# Substitutions in a minibinder against a bacterial antibiotic biosynthesis monooxygenase

The binder covers a surface of this monooxygenase where helices meet a loop and several strands, mixing hydrophobic side chains with polar groups and exposed backbone. The binder itself is a 63-residue protein with three helices.

Target sequence: MIIISACIDTEPGTVEAMTDAITTMMKASEAEEGCYSYVFSIEVGNPTNIRIFERWEDEAALKAHFKTPHMAAFQAAMAEHPPKGMDLKVFDVTGEIPMPDVS

Starting binder: QFKELSDKEIKEREEIVEEILKKILGDTDDDKYENVKKIMEKFVRKKDINKKQLIEYLLALFI

Computed backbone of the complex, before any changes:
Amino acid sequence: MIIISACIDTEPGTVEAMTDAITTMMKASEAEEGCYSYVFSIEVGNPTNIRIFERWEDEAALKAHFKTPHMAAFQAAMAEHPPKGMDLKVFDVTGEIPMPDVS
Amino acid sequence: QFKELSDKEIKEREEIVEEILKKILGDTDDDKYENVKKIMEKFVRKKDINKKQLIEYLLALFI
Repeated sequence: MIIISACIDTEPGTVEAMTDAITTMMKASEAEEGCYSYVFSIEVGNPTNIRIFERWEDEAALKAHFKTPHMAAFQAAMAEHPPKGMDLKVFDVTGEIPMPDVS
Repeated sequence: QFKELSDKEIKEREEIVEEILKKILGDTDDDKYENVKKIMEKFVRKKDINKKQLIEYLLALFI
């Protein structure tokens, strides 16, 4: 199972300008086979920083995601609003650990 | 102070982009890379960014 944890630091106004592209991308990505989570969030107290969390079944699902038409459309939107900075971490994980029973 | 990029430096940046694209997308038809290569044309020529920033821009396209 693949987890992606990323953040993008943006210029002021970029989040507003990209909201439609981001919401379209999230909806299309969530519908992909092997996508368990795909969400963009605004960092509390830092409104120009976008936090991205993704969870994918495997590397094959992630590679298929990169080749989708909605990825190409999102890339075109990103090119018009290049980030100030970014960080991207990819984790290969065994799975979820159950919540401990505290009763 | 930024200095002008040489043709050699631009070509080196283009090769970095192409190498990373092959790792991300695999050995596939060049058409699948074409949109990203086109997007990256302006970034490989930017004199005010370094190789780390170039790679960050490229990776940001694959979220």

All structures here are computed, and each verdict on binding is a prediction from a modeled interface, not a measurement. Every substitution is in the binder. Each mutant is made from, and compared with, the parent sequence, meaning the best design up to that point.

## p.Val44Ile

Problem: What does p.Val44Ile do in helix 2?

Solution: The mutant is predicted to bind about as well as the parent sequence. Neither valine nor the slightly larger isoleucine makes steady contact with the target here. Val44 stays.

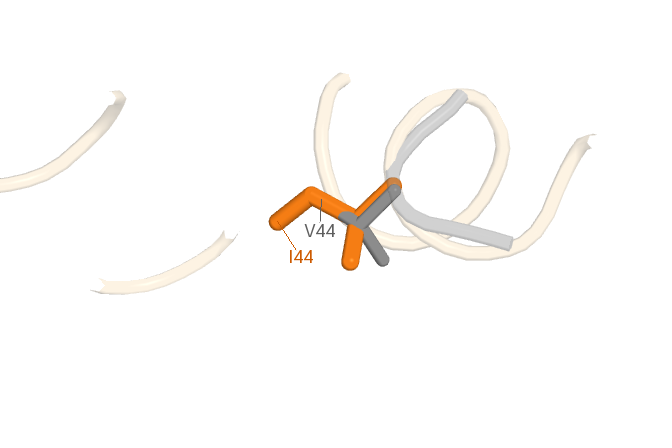
Close-up of p.Val44Ile, with the old side chain gray and the new one orange; target residues, blue in these views, are too distant to appear. Only one of the repeated predictions is pictured each time, with dashes for its possible hydrogen bonds; a bond that most other predictions lack is treated as absent in the text.

## p.Leu61Pro

Problem: How does p.Leu61Pro fare at the end of helix 3?

Solution: It is predicted to bind worse. Leu61 packs against the target's Gln75 and makes a backbone hydrogen bond to it. Proline keeps that bond but packs on target Met86 instead, and the pose shifts. Binder Asn35 and Val36 gain contacts around Gln75, while Phe43, Glu56 and Tyr57 lose theirs with target Pro82, Met86 and Pro83, respectively. The rigid ring may distort the helix end, and the substitution is dropped.

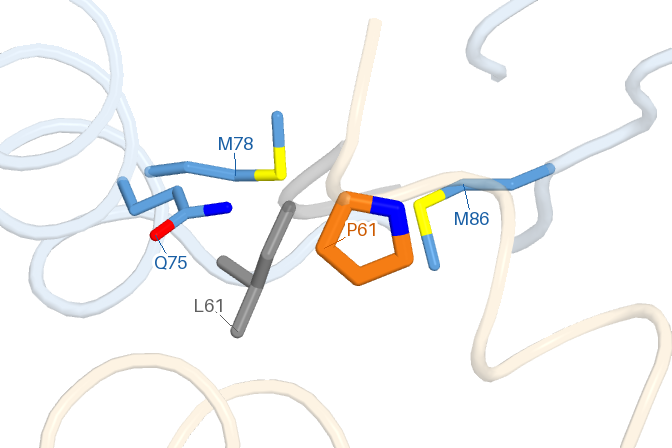
p.Leu61Pro beside target Gln75, Met78 and Met86.

## p.Phe43Glu

Problem: What follows from p.Phe43Glu in helix 2?

Solution: Predicted binding is essentially unchanged. Phe43 rests on the target's Pro82, whereas glutamate finds no steady partner. Binder Ile63 meanwhile gains packing on target Met86. The aromatic contact seems dispensable in this background, but the parent sequence is kept.

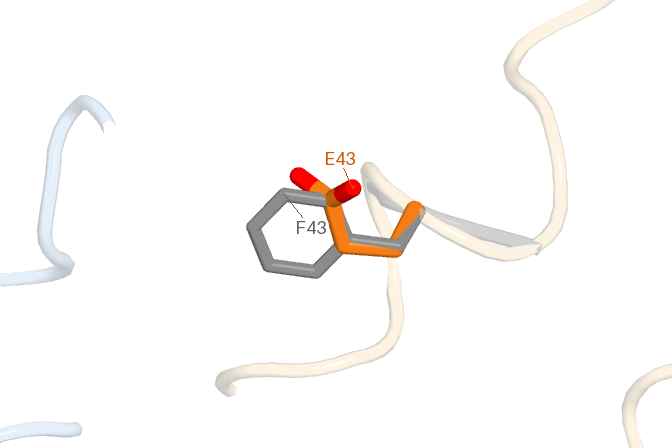
p.Phe43Glu, with the old binder laid onto the new pose and no target residue near enough to draw.

## p.Ala60Met

Problem: How does helix 3 respond to p.Ala60Met?

Solution: The mutant is predicted to bind far worse. Ala60 packs against the target's Met86, and with methionine there the complex has no reliable modeled arrangement. A long side chain probably lacks room, though the uncertain structure cannot confirm this. Alanine remains.

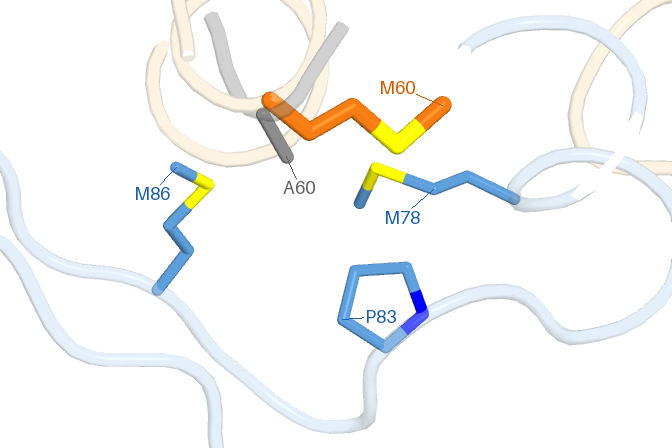
p.Ala60Met with target Met78, Pro83 and Met86.

## p.Leu61His

Problem: What is the effect of p.Leu61His?

Solution: Far worse binding is predicted, so Leu61 is retained. Like leucine, histidine packs on the target's Gln75 and keeps the backbone hydrogen bond, although binder Ile63 loses touch with target Ile52. These small differences hardly explain so large a drop. A flat, polar ring may suit the site less well than an aliphatic chain.

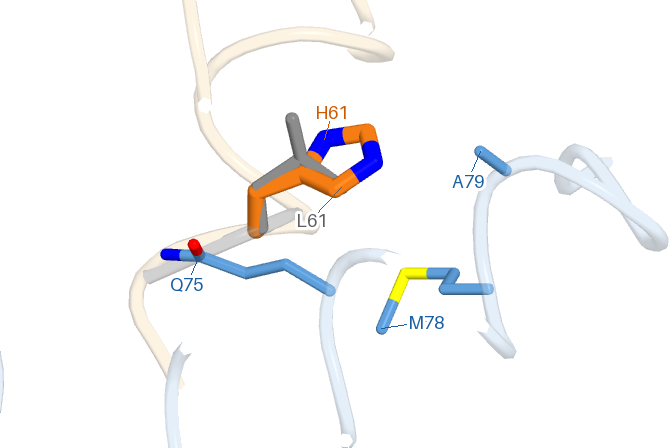
p.Leu61His near target Gln75, Met78 and Ala79.

## p.Lys42Gln

Problem: Does p.Lys42Gln in helix 2 alter the prediction?

Solution: The mutant is predicted to bind much as before. Lys42 hydrogen-bonds to the backbone of the target's Ala79, which the shorter, neutral glutamine only grazes. That bond appears to add little by itself. Lys42 stays.

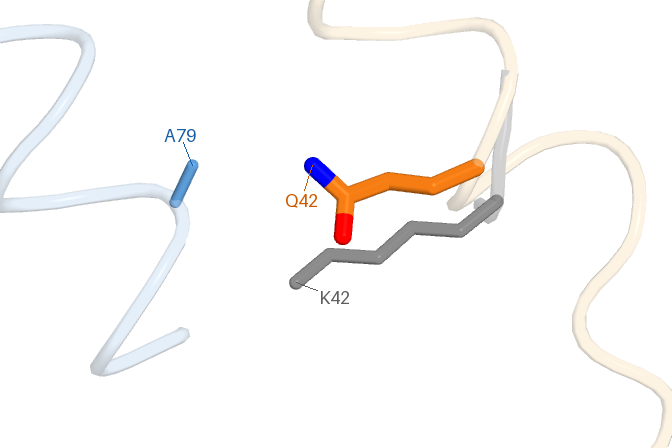
p.Lys42Gln next to target Ala79.

## p.Leu61Gln

Problem: How does p.Leu61Gln compare with the parent sequence?

Solution: It is predicted to bind worse and is set aside. Glutamine preserves both the packing and the backbone bond with target Gln75, and binder Ala60 gains contact with target Met78. The contacts therefore do not account for the decline, which may reflect the loss of leucine's hydrophobic surface.

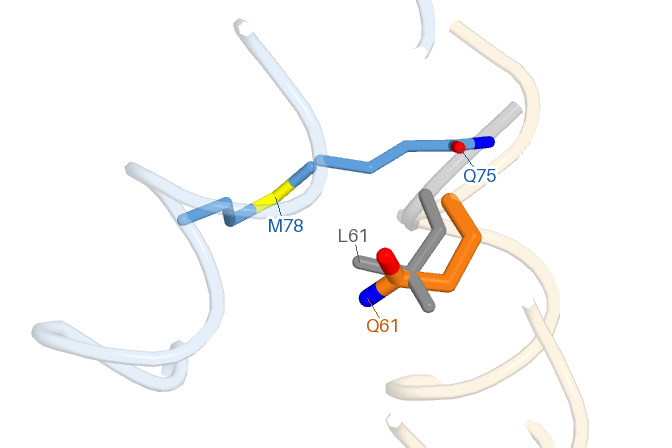
p.Leu61Gln with target Gln75 and Met78.

## p.Tyr57Gln

Problem: What does p.Tyr57Gln do in helix 3?

Solution: This mutant is predicted to bind better and becomes the parent sequence. Tyr57 simply packs on the target's Pro83. Glutamine keeps that packing and adds a hydrogen bond to the Pro83 backbone. A flexible amide can donate to an exposed loop carbonyl, which plausibly explains the gain.

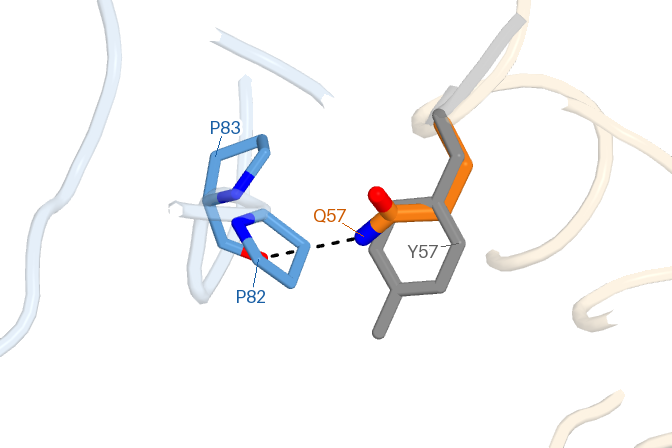
p.Tyr57Gln beside target Pro82 and Pro83.

## p.Ile63Leu

Problem: What happens with p.Ile63Leu at the binder's C terminus?

Solution: Better binding is predicted, and Leu63 is carried forward. In the parent sequence, Ile63 lies against the target's Ile8, Phe40 and Phe74, with backbone hydrogen bonds to target Tyr38 and His65. Leucine keeps those bonds and the packing on both phenylalanines, but not on Ile8. With no contact added, the gain may come from shape: leucine branches farther from the backbone and could settle more comfortably into this hydrophobic pocket.

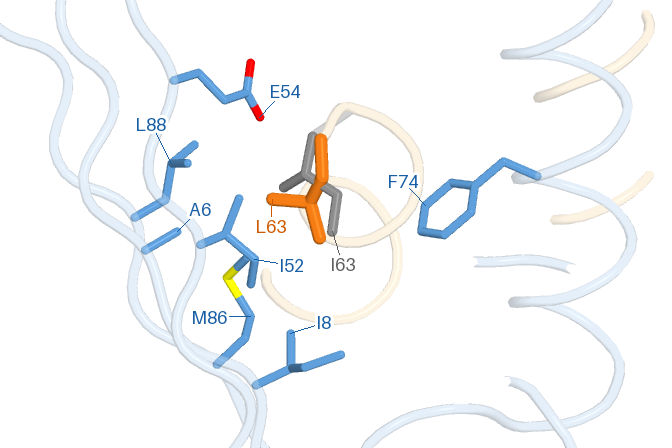
p.Ile63Leu among target residues including Ile8, Ile52, Phe74, Met86 and Leu88.

## p.Leu61His

Problem: How does p.Leu61His behave alongside Gln57 and Leu63?

Solution: It is predicted to bind far worse here too. Histidine retains leucine's packing and backbone bond with target Gln75, and also lies against target Met78 and Ala79. Touching more residues need not mean a better fit, and burying a polar ring there may be costly. Leu61 stays.

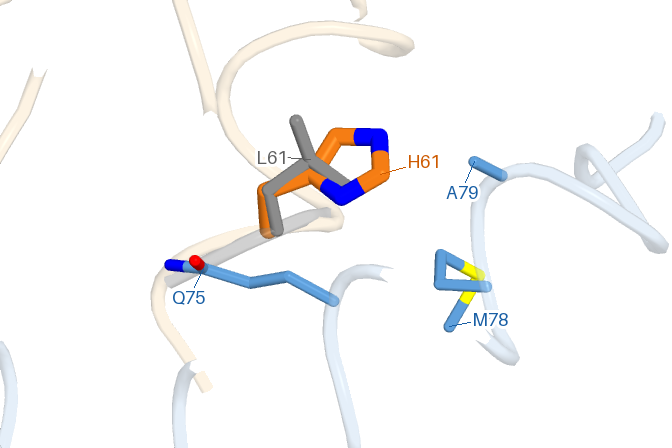
p.Leu61His with target Gln75, Met78 and Ala79.

## p.Asn35Arg

Problem: What comes of p.Asn35Arg in helix 2?

Solution: The mutant is predicted to bind worse and is discarded. Asn35 only brushes the target's Ala72 and Gln75, and arginine brushes Ala72 alone. Such faint contacts leave the cause unclear, though the long, charged side chain gains no evident partner.

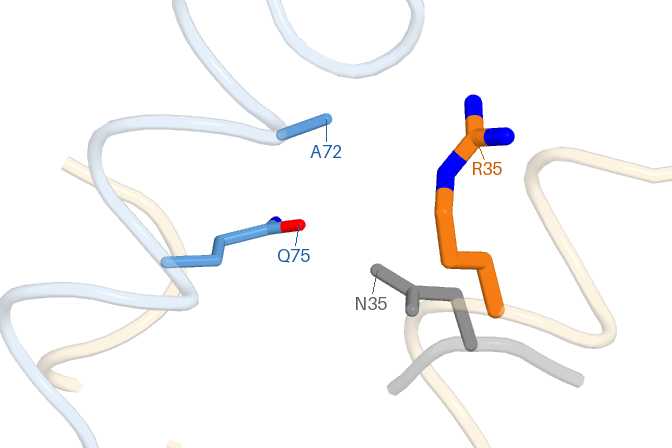
p.Asn35Arg near target Ala72 and Gln75.

## p.Asp31Glu + p.Lys32Val + p.Glu56Asp

Problem: What do p.Asp31Glu + p.Lys32Val in helix 2 and p.Glu56Asp in helix 3 do together?

Solution: The combination is predicted to bind better, and all three substitutions enter the parent sequence. Position 31 has no steady target contact either way. Val32 packs on the target's Lys67 as Lys32 did, but without placing like charges together. Glu56 packs on target Met86, while the shorter Asp56 packs on both Gly85 and Met86 and hydrogen-bonds to the Met86 backbone. Reduced repulsion and the new bond to this strand could each help, but no substitution can be credited separately.

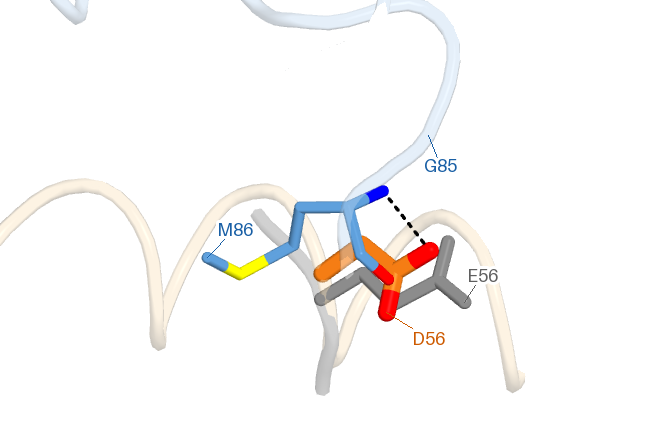
p.Glu56Asp beside target Gly85 and Met86.

## p.Leu25Ile + p.Asp56Tyr + p.Leu61Ile

Problem: How does p.Leu25Ile + p.Asp56Tyr + p.Leu61Ile, spanning helices 1 and 3, turn out?

Solution: Predicted binding is far worse, and none of these is kept. Ile25 packs on the target's Phe66 just as leucine does. Tyr56 still touches target Met86 but loses aspartate's hydrogen bond and its packing on Gly85. Ile61 keeps its contacts with target Gln75 but misses Met78. Binder Lys42, Phe43 and Gln57 also lose contacts with target Ala79, Pro82 and Pro83, respectively. This side of the interface seems to loosen, though the blame cannot be divided.

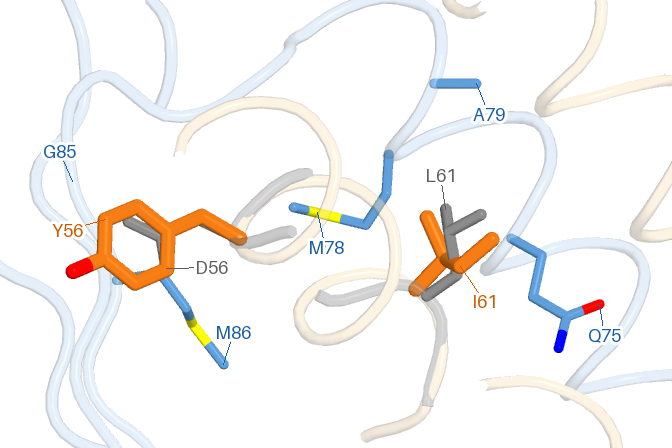
p.Asp56Tyr and p.Leu61Ile with target Gln75, Met78, Ala79, Gly85 and Met86.

## p.Phe2Pro + p.Asp29Glu + p.Lys47Pro

Problem: What is the result of p.Phe2Pro + p.Asp29Glu + p.Lys47Pro, all in loops?

Solution: The mutant is predicted to bind on a par with the parent sequence, which stands. Positions 2 and 47 have no steady target contact before or after. Asp29 packs on the target's Lys67 and Glu29 does not, with no evident cost in this combination.

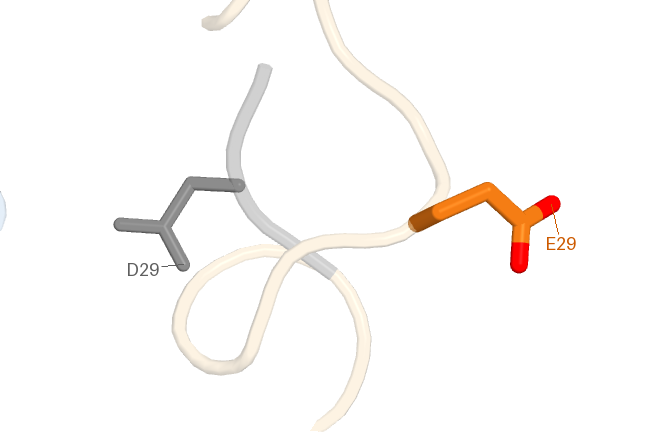
p.Asp29Glu, with the old binder laid onto the new pose and no target residue within drawing range.

## p.Glu12Lys

Problem: What does the charge reversal p.Glu12Lys do in helix 1?

Solution: Predicted binding barely moves. Neither side chain steadily touches the target, so the charge here probably matters little to the interface. Glu12 remains.

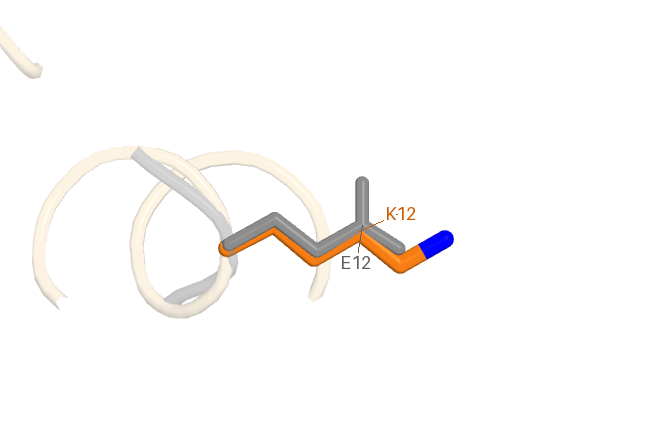
p.Glu12Lys, with no target residue close enough to show.

## p.Ile49Val

Problem: How does p.Ile49Val fare in the loop before helix 3?

Solution: It is predicted to bind about equally well. Valine is one carbon smaller than isoleucine, and neither has a lasting contact with the target. Ile49 is kept.

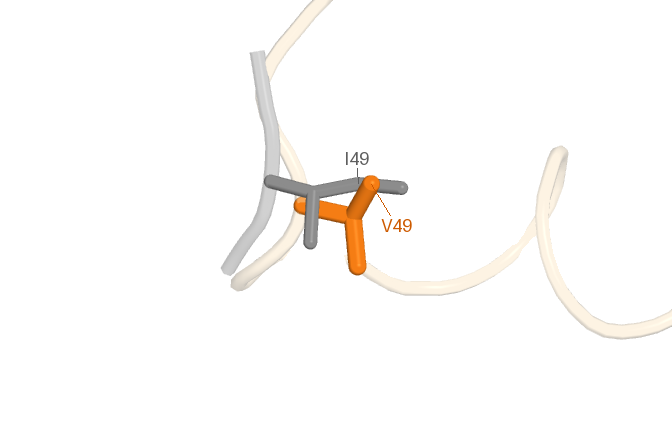
p.Ile49Val, with no target residue near enough to appear.

## p.Phe43Pro

Problem: What does p.Phe43Pro do in helix 2?

Solution: This mutant is predicted to bind worse and is not adopted. Phe43 now packs on the target's Ala79 and Pro82, while proline holds neither. Binder Lys42 loses its bond to Ala79, although Ile24 and Leu25 gain packing on target Leu62, and Leu25 on target Lys63. Glutamate also gave up the packing at position 43, in an earlier background, without a predicted penalty. Proline's disturbance of the helix is therefore the likelier cause.

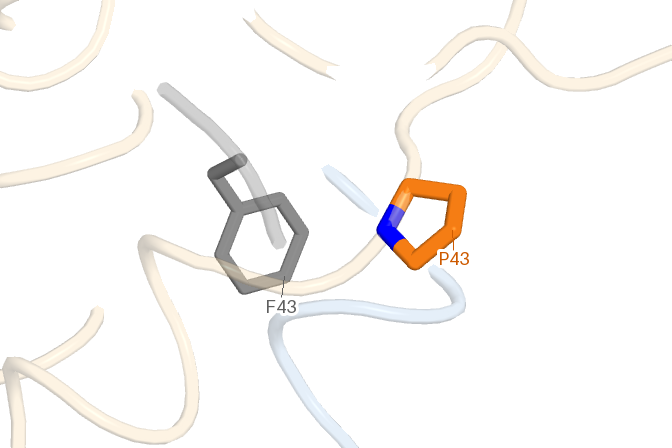
p.Phe43Pro, with the old binder laid onto the new pose and no target residue close enough to draw.

## p.Ile39Pro + p.Phe43Tyr + p.Ala60Gly

Problem: What follows from p.Ile39Pro + p.Phe43Tyr + p.Ala60Gly in helices 2 and 3?

Solution: The mutant is predicted to bind far worse, so the parent sequence stays. Pro39 keeps isoleucine's packing on target Gln75 and adds Ala76, while Tyr43 keeps Ala79 but loses Pro82. Ala60 sits against target Met78 and Pro83, whereas glycine only skims Met78, Met86 and Leu88. Binder Lys42 and Asp56 lose their hydrogen bonds to the target backbone, and Asp56 leaves Gly85. New contacts from binder Leu25 and Thr28 to target Lys67, and from Leu63 to Met78, do not compensate. Proline and glycine both tend to destabilize helices, but their shares cannot be separated here.

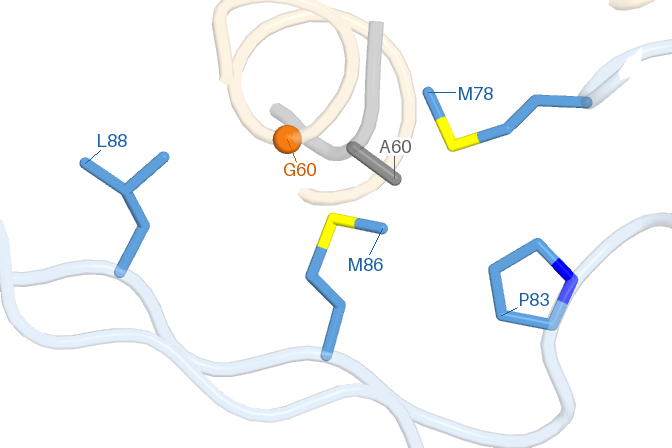
p.Ala60Gly with target Met78, Pro83, Met86 and Leu88.

## The resulting design

The best design carries p.Asp31Glu + p.Lys32Val + p.Glu56Asp + p.Tyr57Gln + p.Ile63Leu. It is predicted to bind far better than the starting binder, and its interface is modeled with confidence.

Final binder: QFKELSDKEIKEREEIVEEILKKILGDTDDEVYENVKKIMEKFVRKKDINKKQLIDQLLALFL

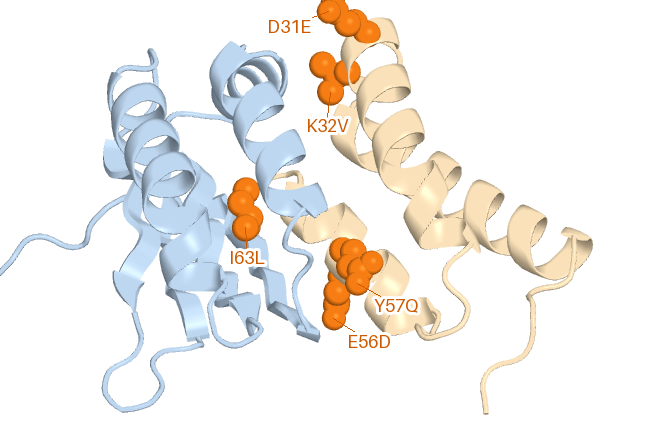
The final complex, with the target pale blue, the binder pale orange and side chains that differ from the start as orange spheres.

## What this target wants from a binder

The predictions favor a hydrophobic C-terminal anchor. Binder Leu63, preferred over isoleucine, packs on target Ile8, Phe40 and Phe74 in the final model, with backbone bonds to Tyr38 and His65. Leucine is also favored at binder position 61, against target Gln75 and Met78, and a small alanine at 60, against Met78 and Pro83.

Along the target's loop and adjoining strand, the predictions favor polar side chains that can reach the backbone. Binder Gln57 gained such a bond to Pro83 when introduced, although the final model shows only packing on Pro82 and Pro83. Asp56 bonds to Met86, but its benefit was seen only together with Glu31 and Val32.

Further packing comes from binder Ile24, Leu25 and Phe62 on target Phe66, Asp29 and Val32 on Lys67, Ile39 on Gln75, and Leu59 on Met86 and Leu88. Binder Lys42 bonds to target Ala79 and forms a salt bridge with Glu80, and Phe43 covers Ala79 and Pro82, though each tolerated a substitution early on.

The predictions argue against proline in the contacting helices, polar replacements for Leu61, a long side chain at 60 and arginine at 35. Substitutions away from the interface, as at binder positions 12, 44 and 49, leave predicted binding about where it was.